# Minibinder design against the Gp37 protein

Gp37 target sequence: MSFRPLSQPSDLFDAIAEVLLERINDITVDNYDDFGSAEPGRAGAGAEILVEFERTTPADRSPDGRYGYEYAITLHCVVGRHRHRAALEAVNLAAVVQRVATDALWGLPVDQVKRPEQLRAEPSFFKEGAHGYDAWGVSFTQYVALGPSLAPEDPVTVGMPQAAWKVDNDIDVDDEANYQPLVND

Starting binder sequence: RIYIIRYVANGGKDDRLKVLGQIKDAIEELKADGFLTFGLEDVIRIMEKLAKELEEVIENDDDPKKEREILRMLALYFEYLVDYKARQ

All structures and outcomes below are computed predictions, and none has been checked by experiment.

## Round 1: p.Asn10Ser and p.Ile46Glu

Binder Asn10, in a loop, packed against target Val158, while Ile46, in helix 2, lay against target Gly107. The verdict on this variant was a predicted improvement, and it became the working design.

Ser10 only grazed target residues Thr157 to Gly159, Glu46 stayed against Gly107, and binder Glu53 gained a hydrogen bond to target Ser2. That bond may have helped, but neither change could be credited alone.

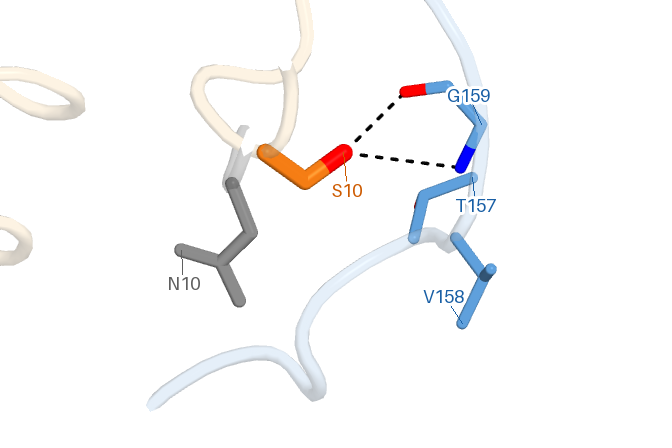
The p.Asn10Ser change near target Thr157, Val158 and Gly159, with the old side chain gray, the new one orange and target residues blue. Only one of the repeated predictions is pictured each time, with dashes for its possible hydrogen bonds; the description keeps to bonds found in a majority of the models.

## Round 2: p.Ile4Phe and p.Gly39Leu

Ile4, in the binder's strand, made a backbone hydrogen bond with target Ala164 and packed against Val173 and Tyr179. Gly39, in helix 2, bonded backbone to backbone with target Thr102. Together, the changes were predicted to weaken binding greatly, and both were dropped.

The variant could not be placed reliably on the target. Extra bulk at either close backbone contact may have held the chains apart.

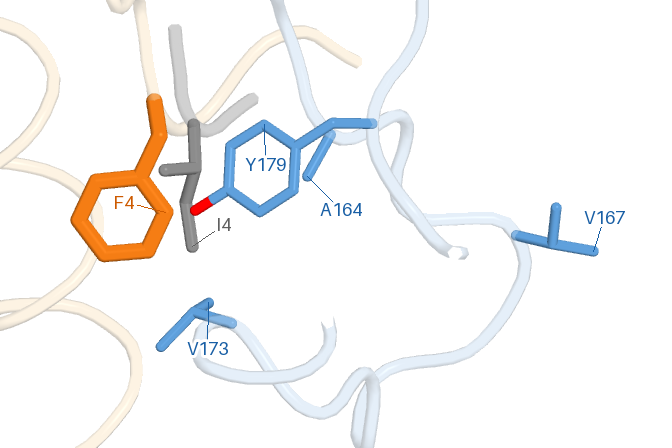
The p.Ile4Phe change with target Ala164, Val167, Val173 and Tyr179.

## Round 3: p.Leu40Val and p.Tyr80Leu

Binder Leu40, in helix 2, rested on target Asp103. Tyr80, in helix 3, hydrogen-bonded to the target backbone at Asp103 and Arg115 and packed against Leu105, Val110 and Arg115. Introducing both changes left predicted binding about the same, and neither was kept.

Val40 still touched Asp103. Leu80 lost the hydrogen bonds but retained Leu105 and Val110, suggesting that hydrophobic packing supplied much of this position's value.

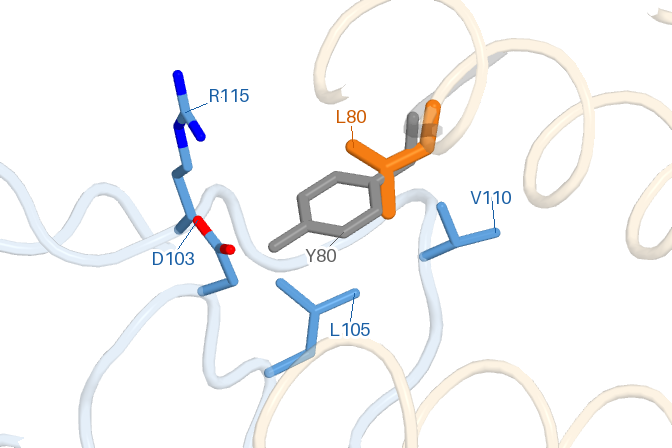
The p.Tyr80Leu change with target Asp103, Leu105, Val110 and Arg115.

## Round 4: p.Glu46Thr and p.Arg87Glu

Binder Glu46 packed against target Gly107. Arg87, in helix 3, formed a salt bridge with target Glu117 but also sat near the positive Arg115. In a word, the prediction was worse, so the working design stood.

Glu87 formed a salt bridge with Arg115 instead, and the shorter Thr46 hardly reached Gly107. Binder Lys65 lost its salt bridge to target Glu153, and Met73 its packing on target Asp111. These losses may have outweighed the new charge pair.

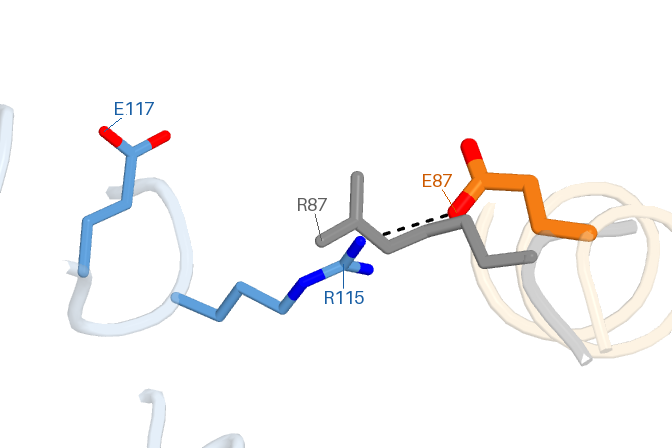
The p.Arg87Glu change with target Arg115 and Glu117.

## Round 5: p.Gly39Asn

Binder Gly39 held the backbone hydrogen bond to target Thr102. Versus the working design, this variant was predicted to be by far the weaker binder, and it was set aside.

Asn39 bonded to the target backbone at Arg99, Val100 and Thr102 and touched Ala104. However, binder Thr37 lost target Thr102 and Asp103, and Glu41 lost its salt bridge to target Arg23. Accommodating a side chain probably displaced these neighbors, which would also fit the result with leucine in round 2.

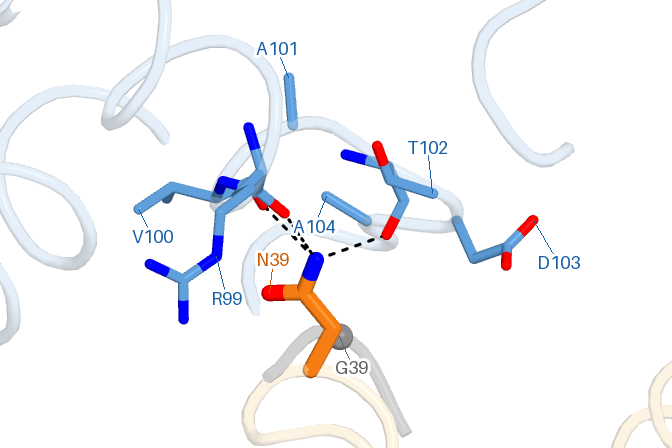
The p.Gly39Asn change with target residues Arg99 through Ala104.

## Round 6: p.Leu40Met

Binder Leu40 packed against target Asp103. The modelled interface with methionine was better than that of the working design, and the change was carried forward.

Met40 touched the same residue, while binder Arg87 gained a salt bridge to Asp103. The flexible, unbranched methionine may have let this region settle more favorably than leucine or valine did.

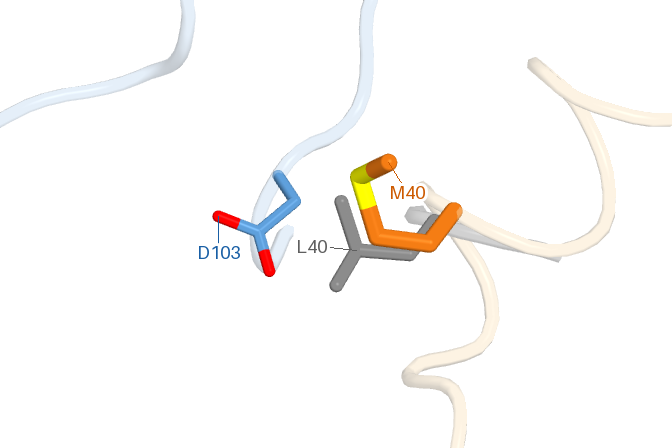
The p.Leu40Met change beside target Asp103.

## Round 7: p.Arg1Asn

Arg1, at the binder's N-terminus, only brushed target Lys166. The verdict was an equivalent binder in the predictions, and the change was not adopted.

Asn1 packed against Lys166. Elsewhere, gains such as a salt bridge from binder Asp83 to target Arg115 came with lost packing at binder Gln22 and Arg68. This terminal side chain probably mattered little.

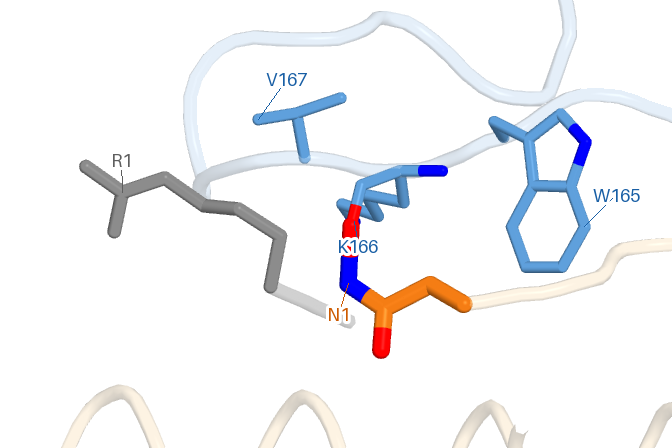
The p.Arg1Asn change near target Trp165, Lys166 and Val167, with the old binder laid onto the new pose.

## Round 8: p.Phe38Tyr

Binder Phe38, at the start of helix 2, packed against target Arg23, Arg99 and Val100, and its backbone hydrogen-bonded to Arg23. The change was predicted to weaken binding and was discarded.

Tyr38 kept the packing and gained a hydrogen bond to Arg99, but the backbone bond to Arg23 disappeared. Making room for the hydroxyl may have shifted the residue, and the site seemed to prefer a nonpolar ring.

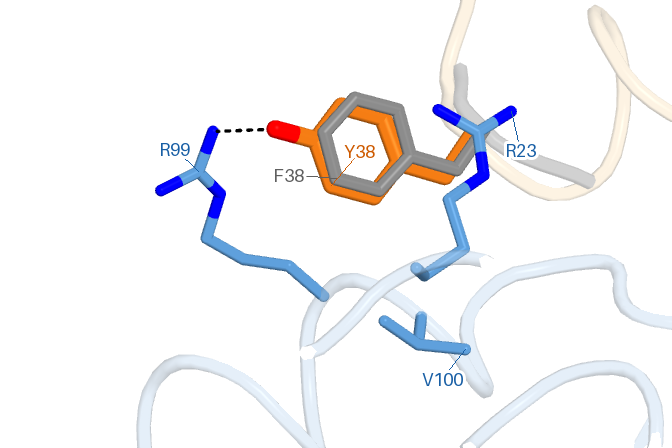
The p.Phe38Tyr change with target Arg23, Arg99 and Val100.

## Round 9: p.Asp42Asn, p.Val43Phe and p.Arg68Ile

In binder helix 2, Asp42 formed a salt bridge with target Arg23, and Val43 packed against target Leu105. Arg68, in helix 3, touched target Val156. Introducing all three changes lowered predicted binding sharply, so none was retained.

No dependable bound arrangement emerged. Removing the charge opposite Arg23 and crowding Leu105 were both plausible causes, but the three effects could not be separated.

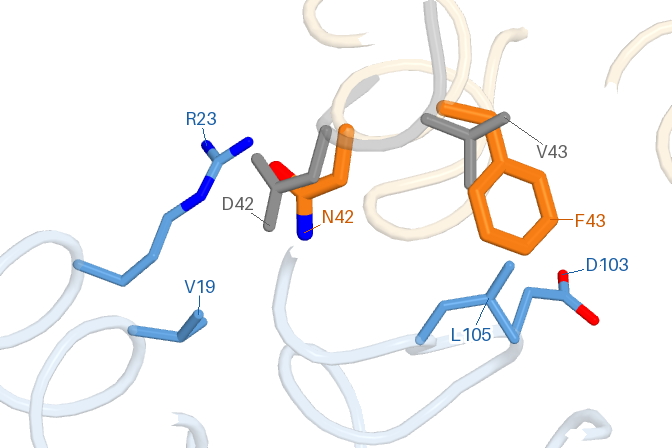
The p.Asp42Asn and p.Val43Phe changes near target Val19, Arg23, Asp103 and Leu105, with the variant laid onto the earlier design's pose.

## Round 10: p.Asp42Glu

This change lengthened binder Asp42, a salt-bridge partner of target Arg23, while preserving its charge. Summed up in a word, the predicted result was worse, and aspartate stayed.

Glu42 left Arg23, bonding instead to the target backbone at Trp106 and Gly107 and packing against Trp106. The salt bridge apparently needed the right reach as well as the right charge.

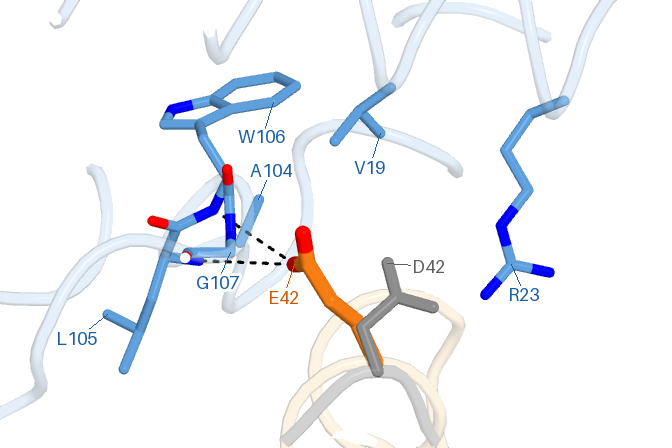
The p.Asp42Glu change with target Val19, Arg23 and Ala104 through Gly107.

## Round 11: p.Arg6Gln

Arg6, in the binder's strand, made a backbone hydrogen bond with target Gln162, formed a salt bridge with Glu176 and packed against Tyr179. The variant was predicted to bind about as well as the working design, which remained in place.

Gln6 merely skimmed target Pro161 to Ala163 and Tyr179. Losing these interactions at no clear cost suggested that they contributed little.

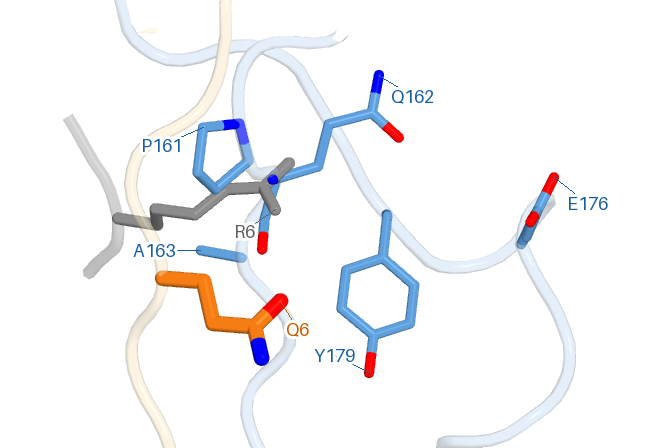
The p.Arg6Gln change with target Pro161, Gln162, Ala163, Glu176 and Tyr179.

## Round 12: p.Tyr84Arg

Binder Tyr84, late in helix 3, packed against target Asp103. The computed interface with arginine was better, and this variant became the working design.

Arg84 formed a salt bridge with Asp103 and packed against target Arg115 despite their like charges. Binder Arg87 gave up its contacts with both. Position 84 was probably the better place from which to meet the aspartate with a positive charge.

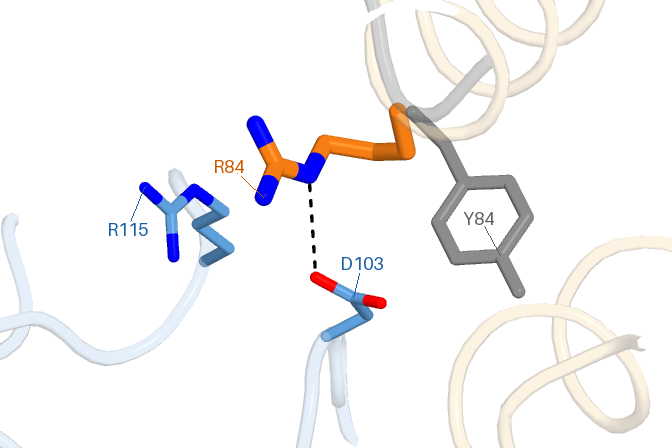
The p.Tyr84Arg change with target Asp103 and Arg115.

## Round 13: p.Thr37Val and p.Phe38Asp

Thr37, in the binder loop before helix 2, touched target Thr102 and hydrogen-bonded to Asp103. Phe38 lay against target Arg23, Arg99 and Val100. The verdict was a severely impaired binder in the predictions, and both changes were rejected.

The complex could not be modelled with confidence. Valine lacked threonine's hydroxyl, and aspartate, though attractive to arginines, could not supply a ring's packing surface. Either loss might have been responsible.

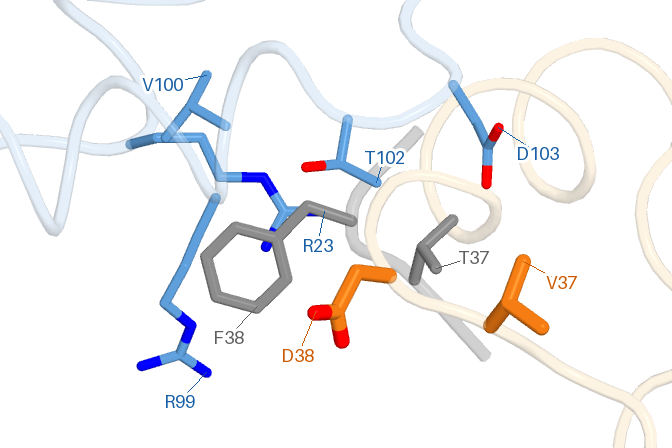
The p.Phe38Asp and p.Thr37Val changes near target Arg23, Arg99, Val100, Thr102 and Asp103, with the variant laid onto the earlier design's pose.

## Round 14: p.Leu30Val

Leu30, in binder helix 1, had no lasting contact with the target. The change was predicted to weaken binding substantially and was not kept.

Val30 made no lasting contact either, but binder Thr37 lost its hold on target Thr102 and Asp103. The effect was presumably indirect: valine is smaller and less suited to helices, and may have unsettled the fold supporting that loop.

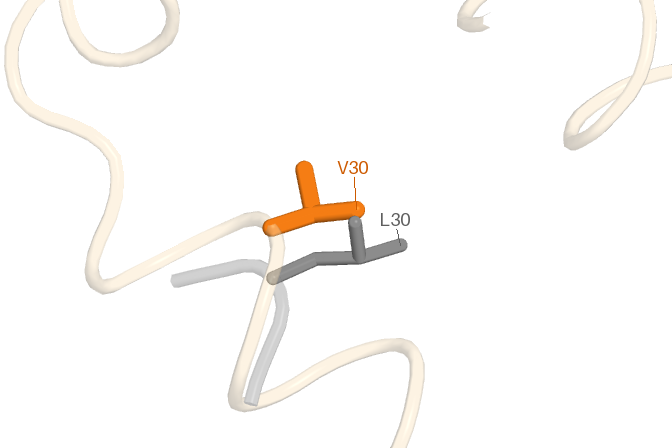
The p.Leu30Val change, with no target residue close enough to be drawn.

## Round 15: p.Val8Ser

Val8, in the loop after the binder's strand, lightly touched target Thr157 and Gly159. Introducing serine left predicted binding essentially intact, and the working design kept valine.

Ser8 hydrogen-bonded to the backbone of both residues. Such bonds compete with water, which may explain why they brought no clear benefit.

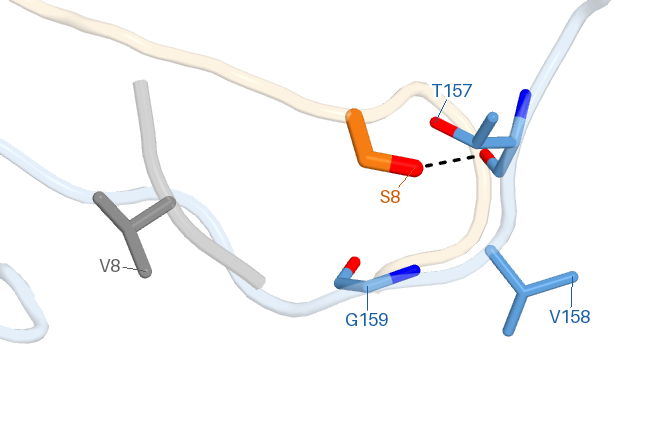
The p.Val8Ser change near target Thr157, Val158 and Gly159, with the old binder laid onto the new pose.

## Round 16: p.Ile2Phe, p.Arg6Glu and p.Val82Leu

Ile2, near the binder's N-terminus, grazed target Trp165 and Lys166. Arg6 engaged target Gln162, Glu176 and Tyr179, while Val82, in helix 3, had no persistent target contact. In a word, the prediction was better, and all three changes entered the working design.

Phe2 only brushed Lys166, and neither Glu6 nor Leu82 held a target contact. Binder Lys66 gained packing on target Met1, and Tyr77 a hydrogen bond to the backbone of target Val110. Helix 3 may have seated better, but the contacts did not reveal which change helped.

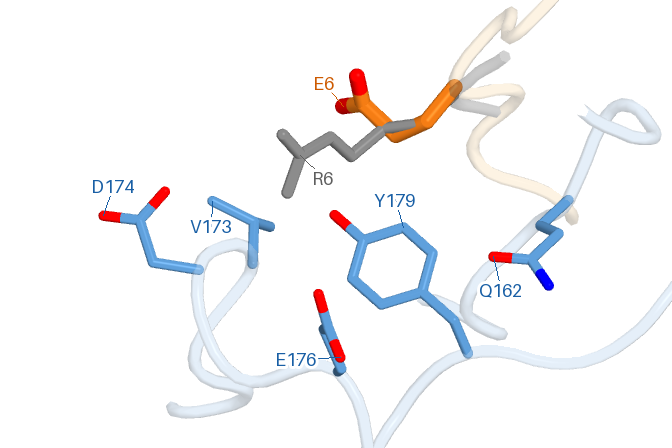
The p.Arg6Glu change with target Gln162, Val173, Asp174, Glu176 and Tyr179.

## Round 17: p.Glu6Arg and p.Arg84Phe

Binder Glu6 had no regular target partner, while Arg84 formed the salt bridge with target Asp103. Versus the working design, the variant was predicted to be a much weaker binder, and it was dropped.

Arg6 recovered its contacts with target Gln162, Glu176 and Tyr179. Phe84 packed against Asp103 and Arg115 without a salt bridge, and binder Met40 lost Asp103. The missing charge at position 84 was a plausible cause, consistent with round 12, though the reversal at position 6 may have contributed.

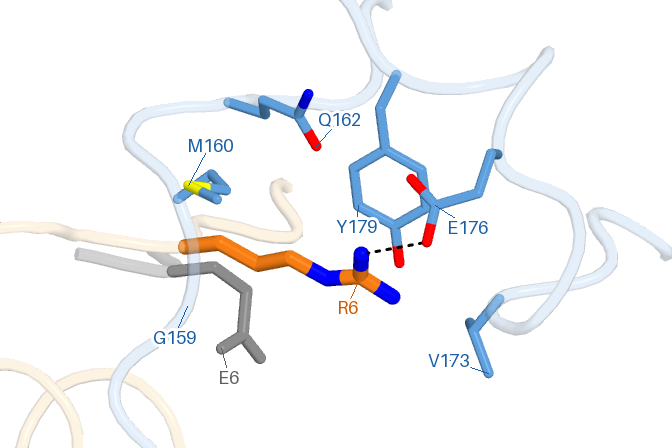
The p.Glu6Arg change with target Gly159, Met160, Gln162, Val173, Glu176 and Tyr179.

## The final design

The best design came from round 16 and carried p.Ile2Phe, p.Arg6Glu, p.Asn10Ser, p.Leu40Met, p.Ile46Glu, p.Val82Leu and p.Tyr84Arg. It was predicted to bind far better than the starting design, with a confidently modelled interface.

Final binder sequence: RFYIIEYVASGGKDDRLKVLGQIKDAIEELKADGFLTFGMEDVIREMEKLAKELEEVIENDDDPKKEREILRMLALYFEYLLDRKARQ

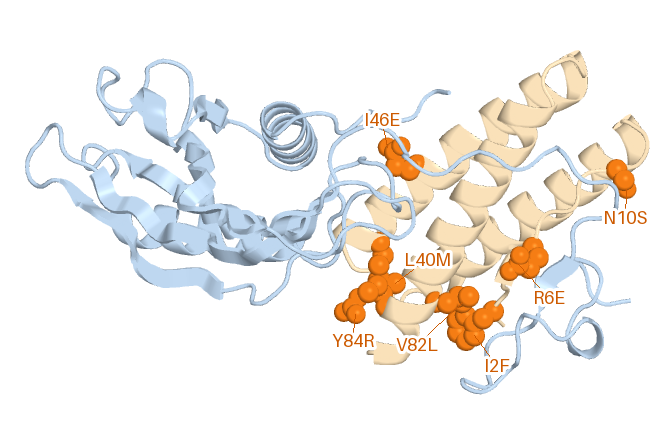
The whole final complex, with the target pale blue, the binder pale orange and side chains that differ from the start as orange spheres.

## What this target wants from a binder

The predictions favored an interface carried by binder helices 2 and 3. Its most sensitive stretch held Thr37 against target Asp103, a nonpolar Phe38 against Arg23, Arg99 and Val100, Gly39 against the Thr102 backbone, and a short, acidic Asp42 opposite Arg23.

Around target Asp103, the predictions favored a flexible methionine at binder position 40 and a positive arginine at 84. Binder Val43, Met73, Leu76, Tyr77 and Tyr80 covered the hydrophobic surface of target Leu105, Pro109 and Val110, although most were never varied. Side chains at binder positions 1, 6 and 8 appeared more tolerant.

The predictions argued against adding a side chain at binder position 39, making 38 more polar, lengthening 42 or shrinking Leu30 behind the interface. They did not favor new hydrogen bonds that came at the expense of the established contacts with target Arg23, Thr102 and Asp103.